Student: The binder covers a patch of helices and loops on an ArsC family reductase from Pseudomonadota.

The target sequence is: MTVLLYGIPNCDTVKKARTWLDANGVAYTFHDFKKQGVDEAMLRGWLKHVPLATLLNRKGTTWRTLSDADKARAEQEAGAIALMQQSPSLIKRPVLAHDGKVMVGFSADQYAGQF

The starting minibinder, 74 residues long, is: QYYLYVQKRLYNRIQYYRRQENYYLRLLRRYGSGHQYLLRQYRRIQRIIRRLLRLVIFYEDYYGEKIDEDGIFQ

Predicted complex (target, then binder):
């Protein structure tokens, strides 16, 4: 029953998701990656439901400016988890967890289908 | 958009210093990992990269979706 929304509060996509949830009367708890951190259990829990390629942002500037060694670490799940904990900007956002389902990013159609 | 321009400039500066980082790493392998001048330059470059990365993260946290969509690296 609990709706959990994870991300960075000033991100445009996170704001869109929060606006949608508010407008549709969906109560949720927000987890701020920067203030509350990102632990390994959280990431592994999401990876049971979505592939790493869905969760890890390889298209942004943070990824593109990583060293070659760090990019190579991300080829394995354990290395990618470590990088996402160190640099939460590498996590695609928001993450929504509800009733054993995990959605990454914001889509009004997907959110409407969940609720 | 101004933040896309800033991000492109940050990316280019980091890549410049990544090339210098690799250069000093190759020299350290050639002349010895204990070489004090080369170590000092290598560590200086790494500190510069870390400062620039903090700025990249700040801007991407605010504008990340837009940066990914706008083809900043085309």

Tutor: All structures and binding outcomes here are computed predictions, not measurements. Each mutant is compared with the parent sequence, meaning the best design so far.

Student: Binder I14, in helix 1, rests on target T65, while binder D68, in helix 2, grazes target N57 and G60. Quick check on I14M with D68E: gain, loss, or wash?

Tutor: A predicted gain, and both replacements carry forward. M14 still meets target T65, while E68 lies against target K59 and hydrogen-bonds to the G60 backbone. Glutamate's extra reach may help, though neither replacement is isolated.

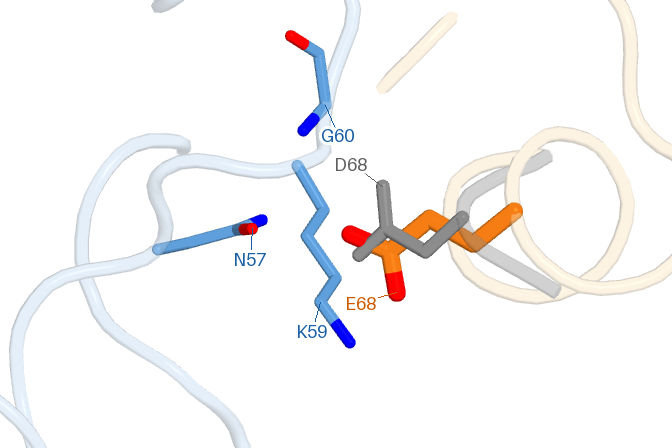
D68E beside target N57, K59 and G60, with the old side chain gray, the new one orange and target residues blue. The close-ups each come from a single predicted structure, whose polar contacts are dashed; the description keeps to bonds found in a majority of the models.

Student: Binder R18 hydrogen-bonds to the target's T65 backbone, Y62 touches target N10, and E65 bonds to target T13 and R93. Which way, if any, would R18W, Y62I and E65D move binding?

Tutor: Sharply downward, in the prediction. No reliable pose emerges, so lost polar contacts are only a possible cause.

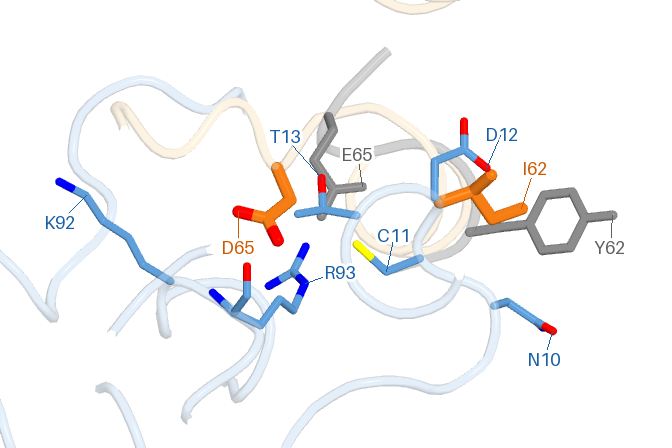
E65D and Y62I near target N10, T13 and R93.

Student: Binder I57 skims target T62, S87 and S89; D61 touches target I8, salt-bridges K34 and hydrogen-bonds to S89. How does the I57L, D61H mutant compare with the parent sequence?

Tutor: It is predicted to bind far more weakly, with no dependable placement. Removing the charge facing target K34 could be responsible.

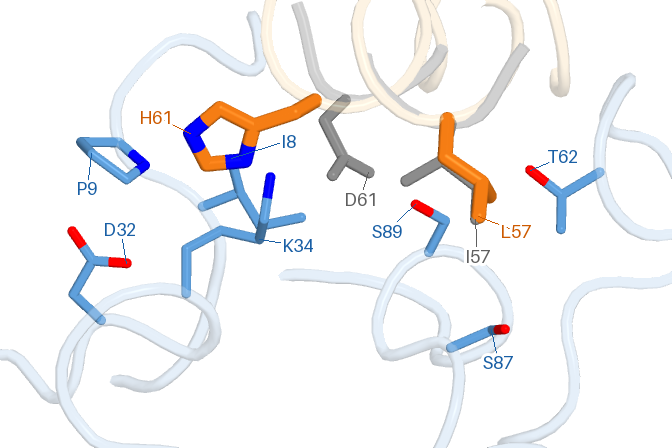
D61H and I57L, laid onto the parent's pose, near target I8, K34 and S89.

Student: Binder E60 hydrogen-bonds to target T61 and T62, Y62 meets target N10, and E65 pairs with target R93. Would E60D, Y62K and E65N disrupt binding?

Tutor: No, they enhance predicted binding, and all are kept. D60 retains the bonds to target T62, and N65 bonds to the target's R93 backbone. K62 adds a backbone hydrogen bond and a salt bridge with target D12, which may outweigh repulsion from target K15 nearby.

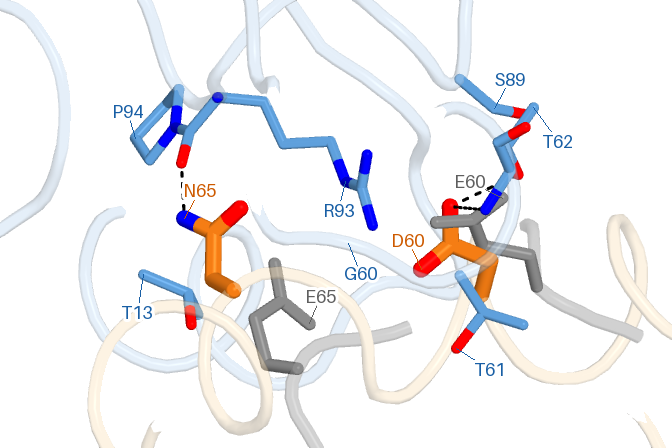
E60D and E65N among target T13, T61, T62 and R93.

Student: Binder M14 touches target T65, I57 lies at the edge of contact, and K62 pairs with target D12. Where do M14V, I57Q and K62R together belong: stronger, weaker, or no change?

Tutor: Weaker, as modelled. V14 and R62 keep the same partners and Q57 remains peripheral, so the contacts don't explain the loss.

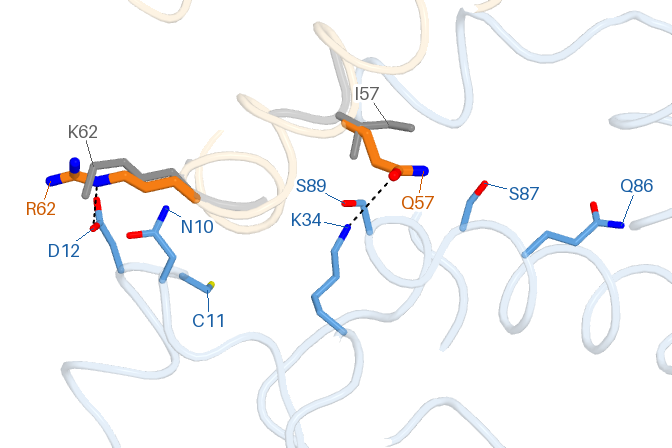
K62R and I57Q with target N10, D12, K34 and S89.

Student: Binder N65 touches target T13 and bonds to the R93 backbone. Is N65E alone a gain, a loss, or a wash?

Tutor: A predicted wash, so N65 stays. Glutamate adds a salt bridge to target R93, but the cost of shedding water may cancel the attraction.

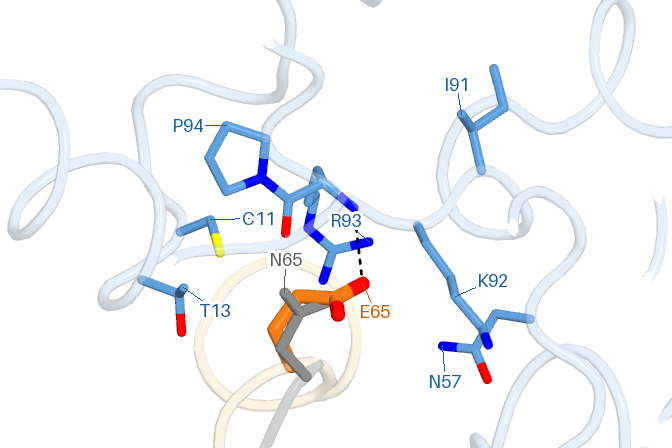
N65E beside target T13, K92 and R93.

Student: Binder D70, in helix 2, has no lasting target contact. In what direction, if any, would D70S move binding?

Tutor: Far upward, by prediction, and S70 joins the parent sequence. Serine makes no lasting contact either, but binder Q7 and D60 gain contacts with target T61. The effect seems indirect, perhaps through local shape or less crowding of negative charge.

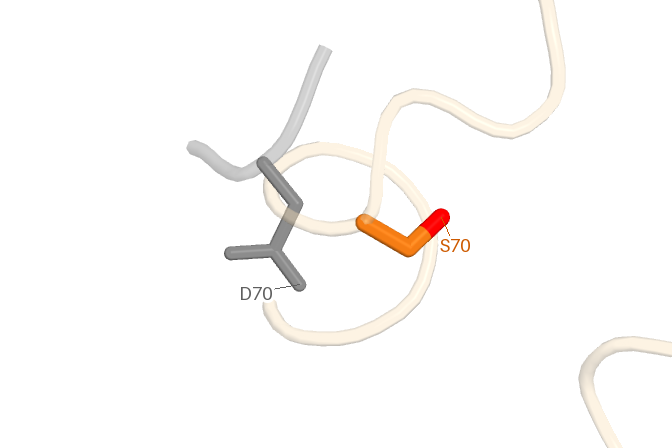
D70S, with no target residue close enough to draw.

Student: Binder I57 brushes target K34, T62 and S89, and N65 now only grazes target T13. How does the I57T, N65E mutant bind?

Tutor: About as the parent does, in the model, so neither is kept. T57 stays marginal, and E65 hydrogen-bonds to target T13 without evident benefit.

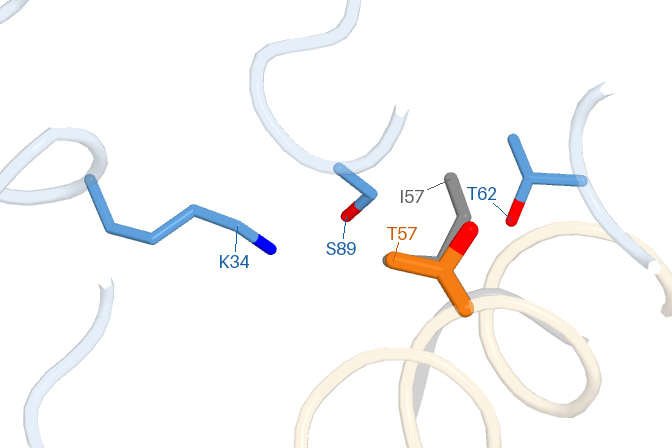
I57T near target K34, T62 and S89.

Student: In helix 1, R18 bonds to the target's T65 backbone and lies along L66 and S67, while binder E21 just reaches target S67. Would R18M with E21L disrupt binding?

Tutor: Yes, predicted binding is badly disrupted. Neither new residue holds a target contact. Methionine cannot donate arginine's side-chain hydrogen bond, which is a plausible cause.

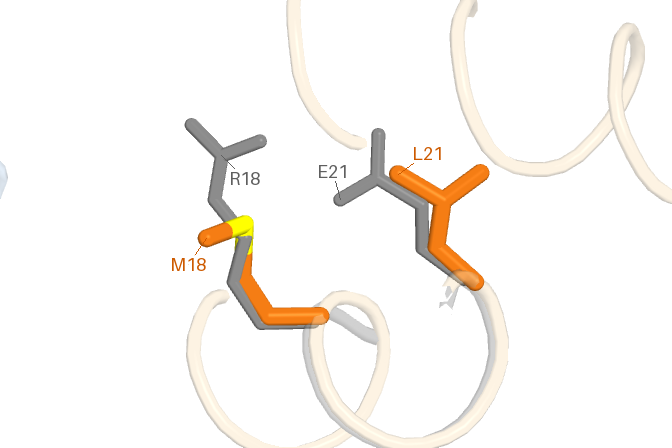
R18M and E21L, with the old binder laid onto the new pose and no target residue near enough to draw.

Student: Binder Q7 hydrogen-bonds to target T61, R18 to the target's T65 backbone, and K62 pairs with target D12. Sort Q7T, R18H and K62L together: stronger, weaker, or unchanged?

Tutor: Much weaker, as computed. T7 touches target T61 without the hydrogen bond, H18 disengages, and L62 keeps its backbone bond but loses the salt bridge. Any of these polar losses could contribute.

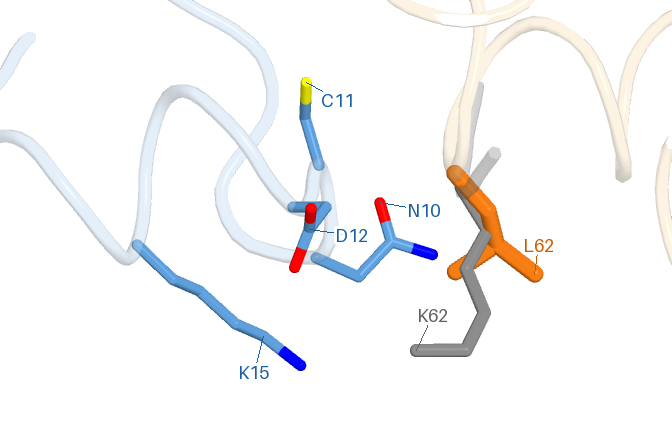
K62L beside target N10, D12 and K15.

Student: Binder E68 hydrogen-bonds to target N57 and rests against K59 and G60. Quick check on E68W: gain, loss, or wash?

Tutor: A wash in the prediction, so E68 remains. Tryptophan lies against target G60 and R64 and hydrogen-bonds to T61, apparently trading one set of contacts for a comparable one.

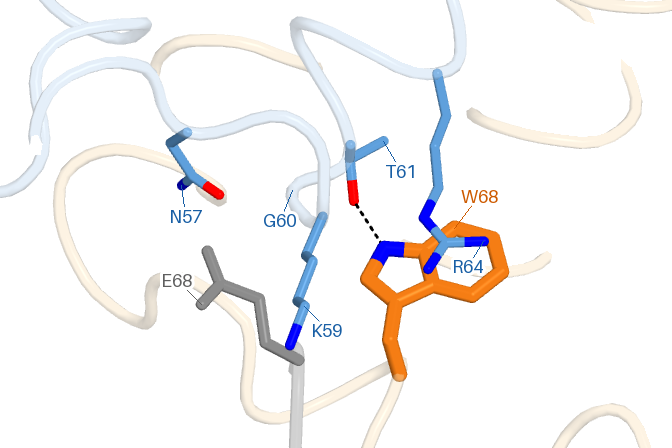
E68W among target N57, K59, G60, T61 and R64.

Student: Binder Y63, in helix 2, only brushes target D12. Which way would Y63K move binding, if at all?

Tutor: Steeply downward, as modelled. K63 forms a salt bridge with target D12, but the pose shifts and binder Q7 and E68 lose contacts. The tyrosine may support the binder's seating in a way a new charge pair cannot replace.

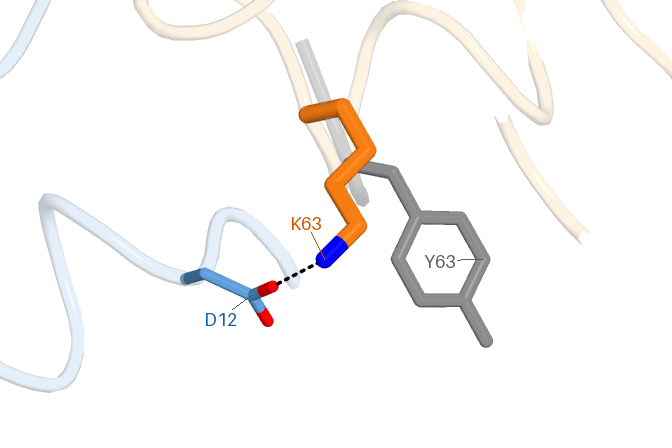
Y63K beside target D12.

Student: Binder M14 rests on target T65, I57 skims target K34, T62 and S89, and N65 grazes target T13. Describe the M14V, I57Q, N65E mutant against the parent sequence.

Tutor: It is expected to bind far more weakly. V14 keeps its partner, Q57 stays peripheral, and E65 bonds to the target's R93 backbone. Binder D60 and E68 lose hydrogen bonds, which may matter, but these contacts single out no replacement.

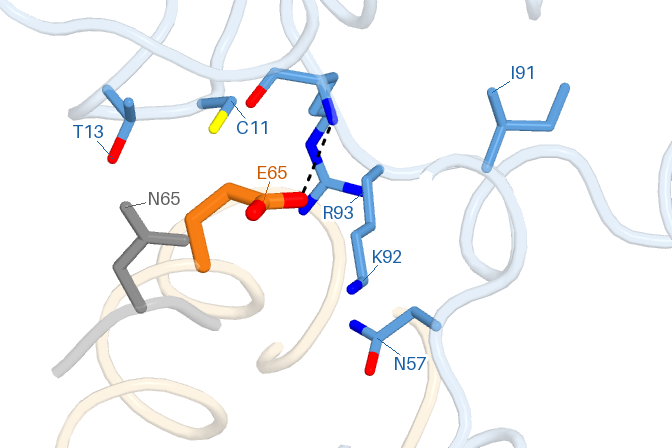
N65E near target T13, N57, K92 and R93.

Student: Binder K62 engages target N10 and D12, and E68 bonds to target N57. Would K62T with E68N disrupt binding?

Tutor: Yes, severely, according to the prediction. The pose shifts: the new threonine bonds to target N10 and K34, and N68 touches only target K59. The shorter, neutral side chains may fail to hold the earlier arrangement.

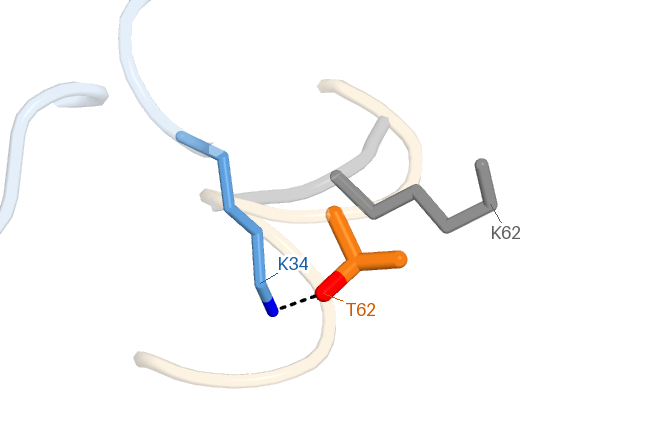
K62T near target K34, with the old binder laid onto the new pose.

Student: Binder D61 salt-bridges target K34, and E68 contacts target N57, K59 and G60. Which bin takes D61N with E68V: stronger, weaker, or no change?

Tutor: Weaker, by a large predicted margin. N61 keeps target I8 and S89 but loses K34 and R93, and V68 loses steady contact. Asparagine resembles aspartate in shape, so charge may matter here, although valine could share the blame.

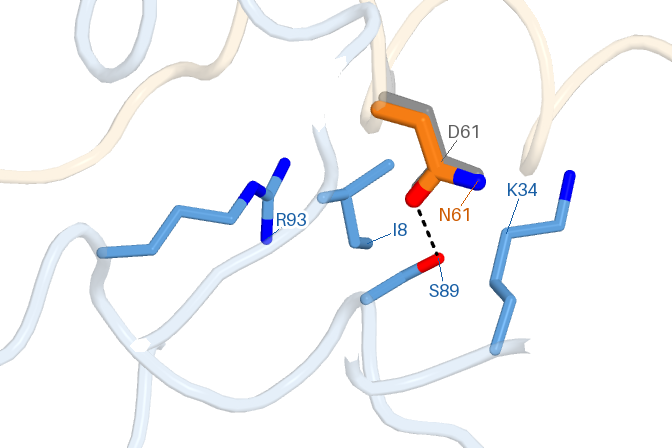
D61N among target I8, K34, S89 and R93.

Student: Binder R18 holds the target's T65 backbone and touches L66 and S67. Is R18H by itself a gain, a loss, or a wash?

Tutor: A large predicted loss. Histidine makes no sustained contact, probably because it lacks arginine's reach. That fits the poor showing of the other mutants replacing R18.

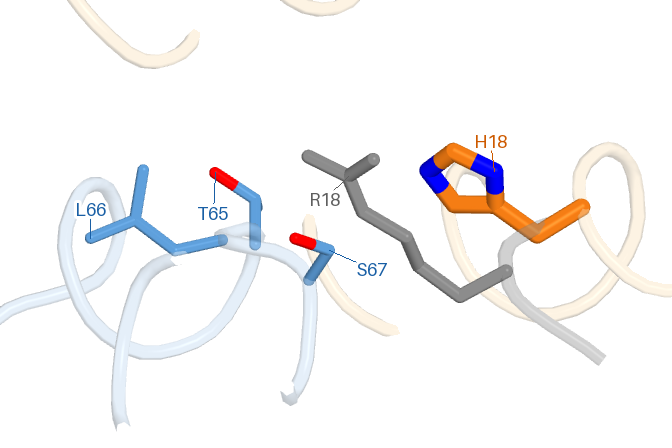
R18H beside target T65, L66 and S67.

Student: Binder D60 hydrogen-bonds to target T61, T62 and R93, while K66 hardly reaches target D12. Where, if anywhere, would D60P with K66R move binding?

Tutor: Far downward, in the model, with no trustworthy pose. Proline removes the carboxylate and may distort helix 2, though its effect isn't separated from that of K66R.

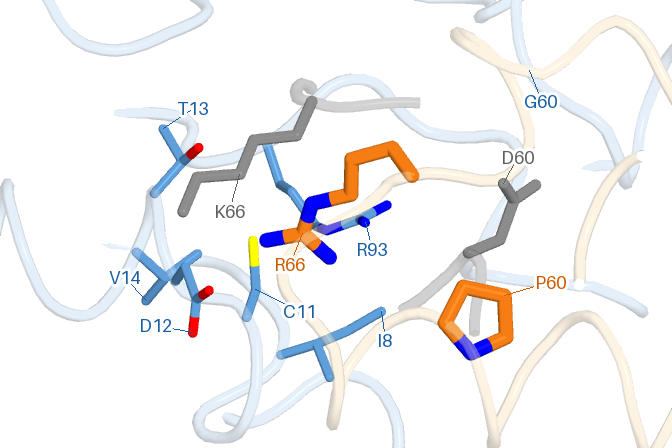
D60P and K66R, laid onto the parent's pose, near target D12, G60 and R93.

Student: Binder M14 contacts target T65, and N65 lightly touches target T13. How does the M14V, N65E mutant compare with the parent sequence?

Tutor: It is predicted to bind more tightly, and both replacements stay. E65 hydrogen-bonds to target T13, and binder L53 joins V14 against target T65, perhaps because valine leaves room. The much weaker mutant that also carries I57Q differs only there, which implicates glutamine despite its scant contacts.

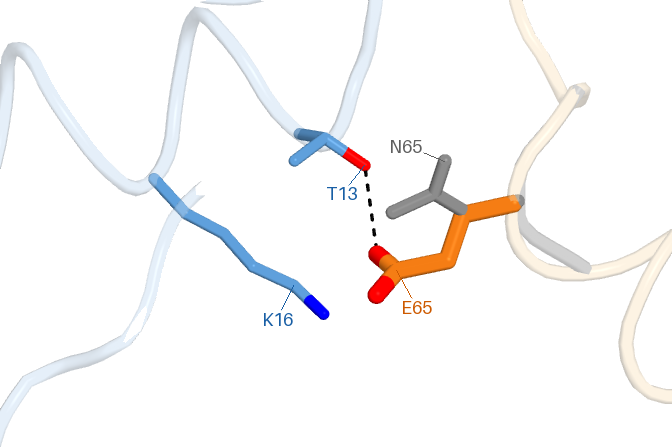
N65E near target T13 and K16.

Student: Binder Q15, in helix 1, now just skims target R64 and T65. Would Q15W disrupt binding?

Tutor: No, predicted binding looks undisturbed, and Q15 is retained. Tryptophan bonds to the target's R64 backbone while binder L53 leaves target T65, possibly an even exchange.

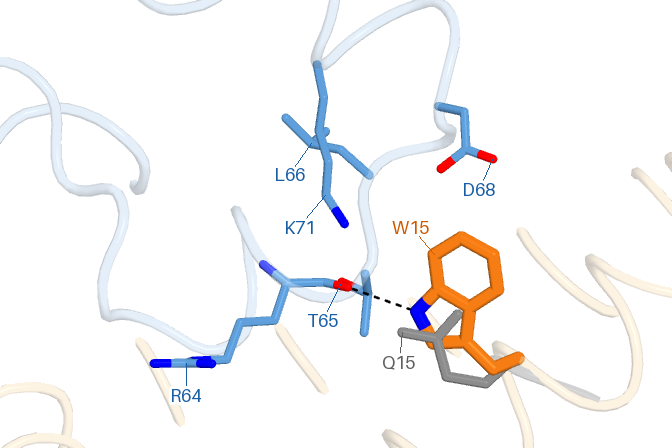
Q15W beside target R64, T65 and L66.

Student: Which design ranks best overall?

Tutor: The one carrying I14V, E60D, Y62K, D68E and D70S relative to the start. It has a confidently modelled interface and is predicted to bind far better.

Its sequence is: QYYLYVQKRLYNRVQYYRRQENYYLRLLRRYGSGHQYLLRQYRRIQRIIRRLLRLVIFYDDKYGEKIEESGIFQ

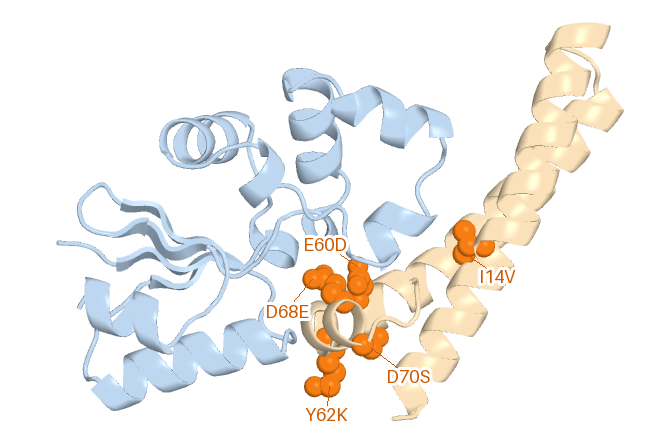
The final complex, with the target pale blue, the binder pale orange and side chains that differ from the start as orange spheres.

Student: What does this target want from a binder?

Tutor: The predictions favor a polar stretch in helix 2: aspartate at 60 to hydrogen-bond with target T61 and T62, aspartate at 61 facing target K34, and lysine at 62 facing target D12. Those preferences come from combined replacements. Single replacements support arginine at 18, reaching the target's T65 backbone, along with tyrosine over lysine at 63 and serine over aspartate at 70.

Around that core, they favor a compact hydrophobic residue at binder 14, together with glutamate at 65. Binder 15 and 68 tolerate tryptophan, though mutants with asparagine or valine at 68 fare badly. The predictions argue against shortening R18, neutralizing D61, or placing proline at 60 or glutamine at 57, and against adding a salt bridge at the expense of the binder's pose.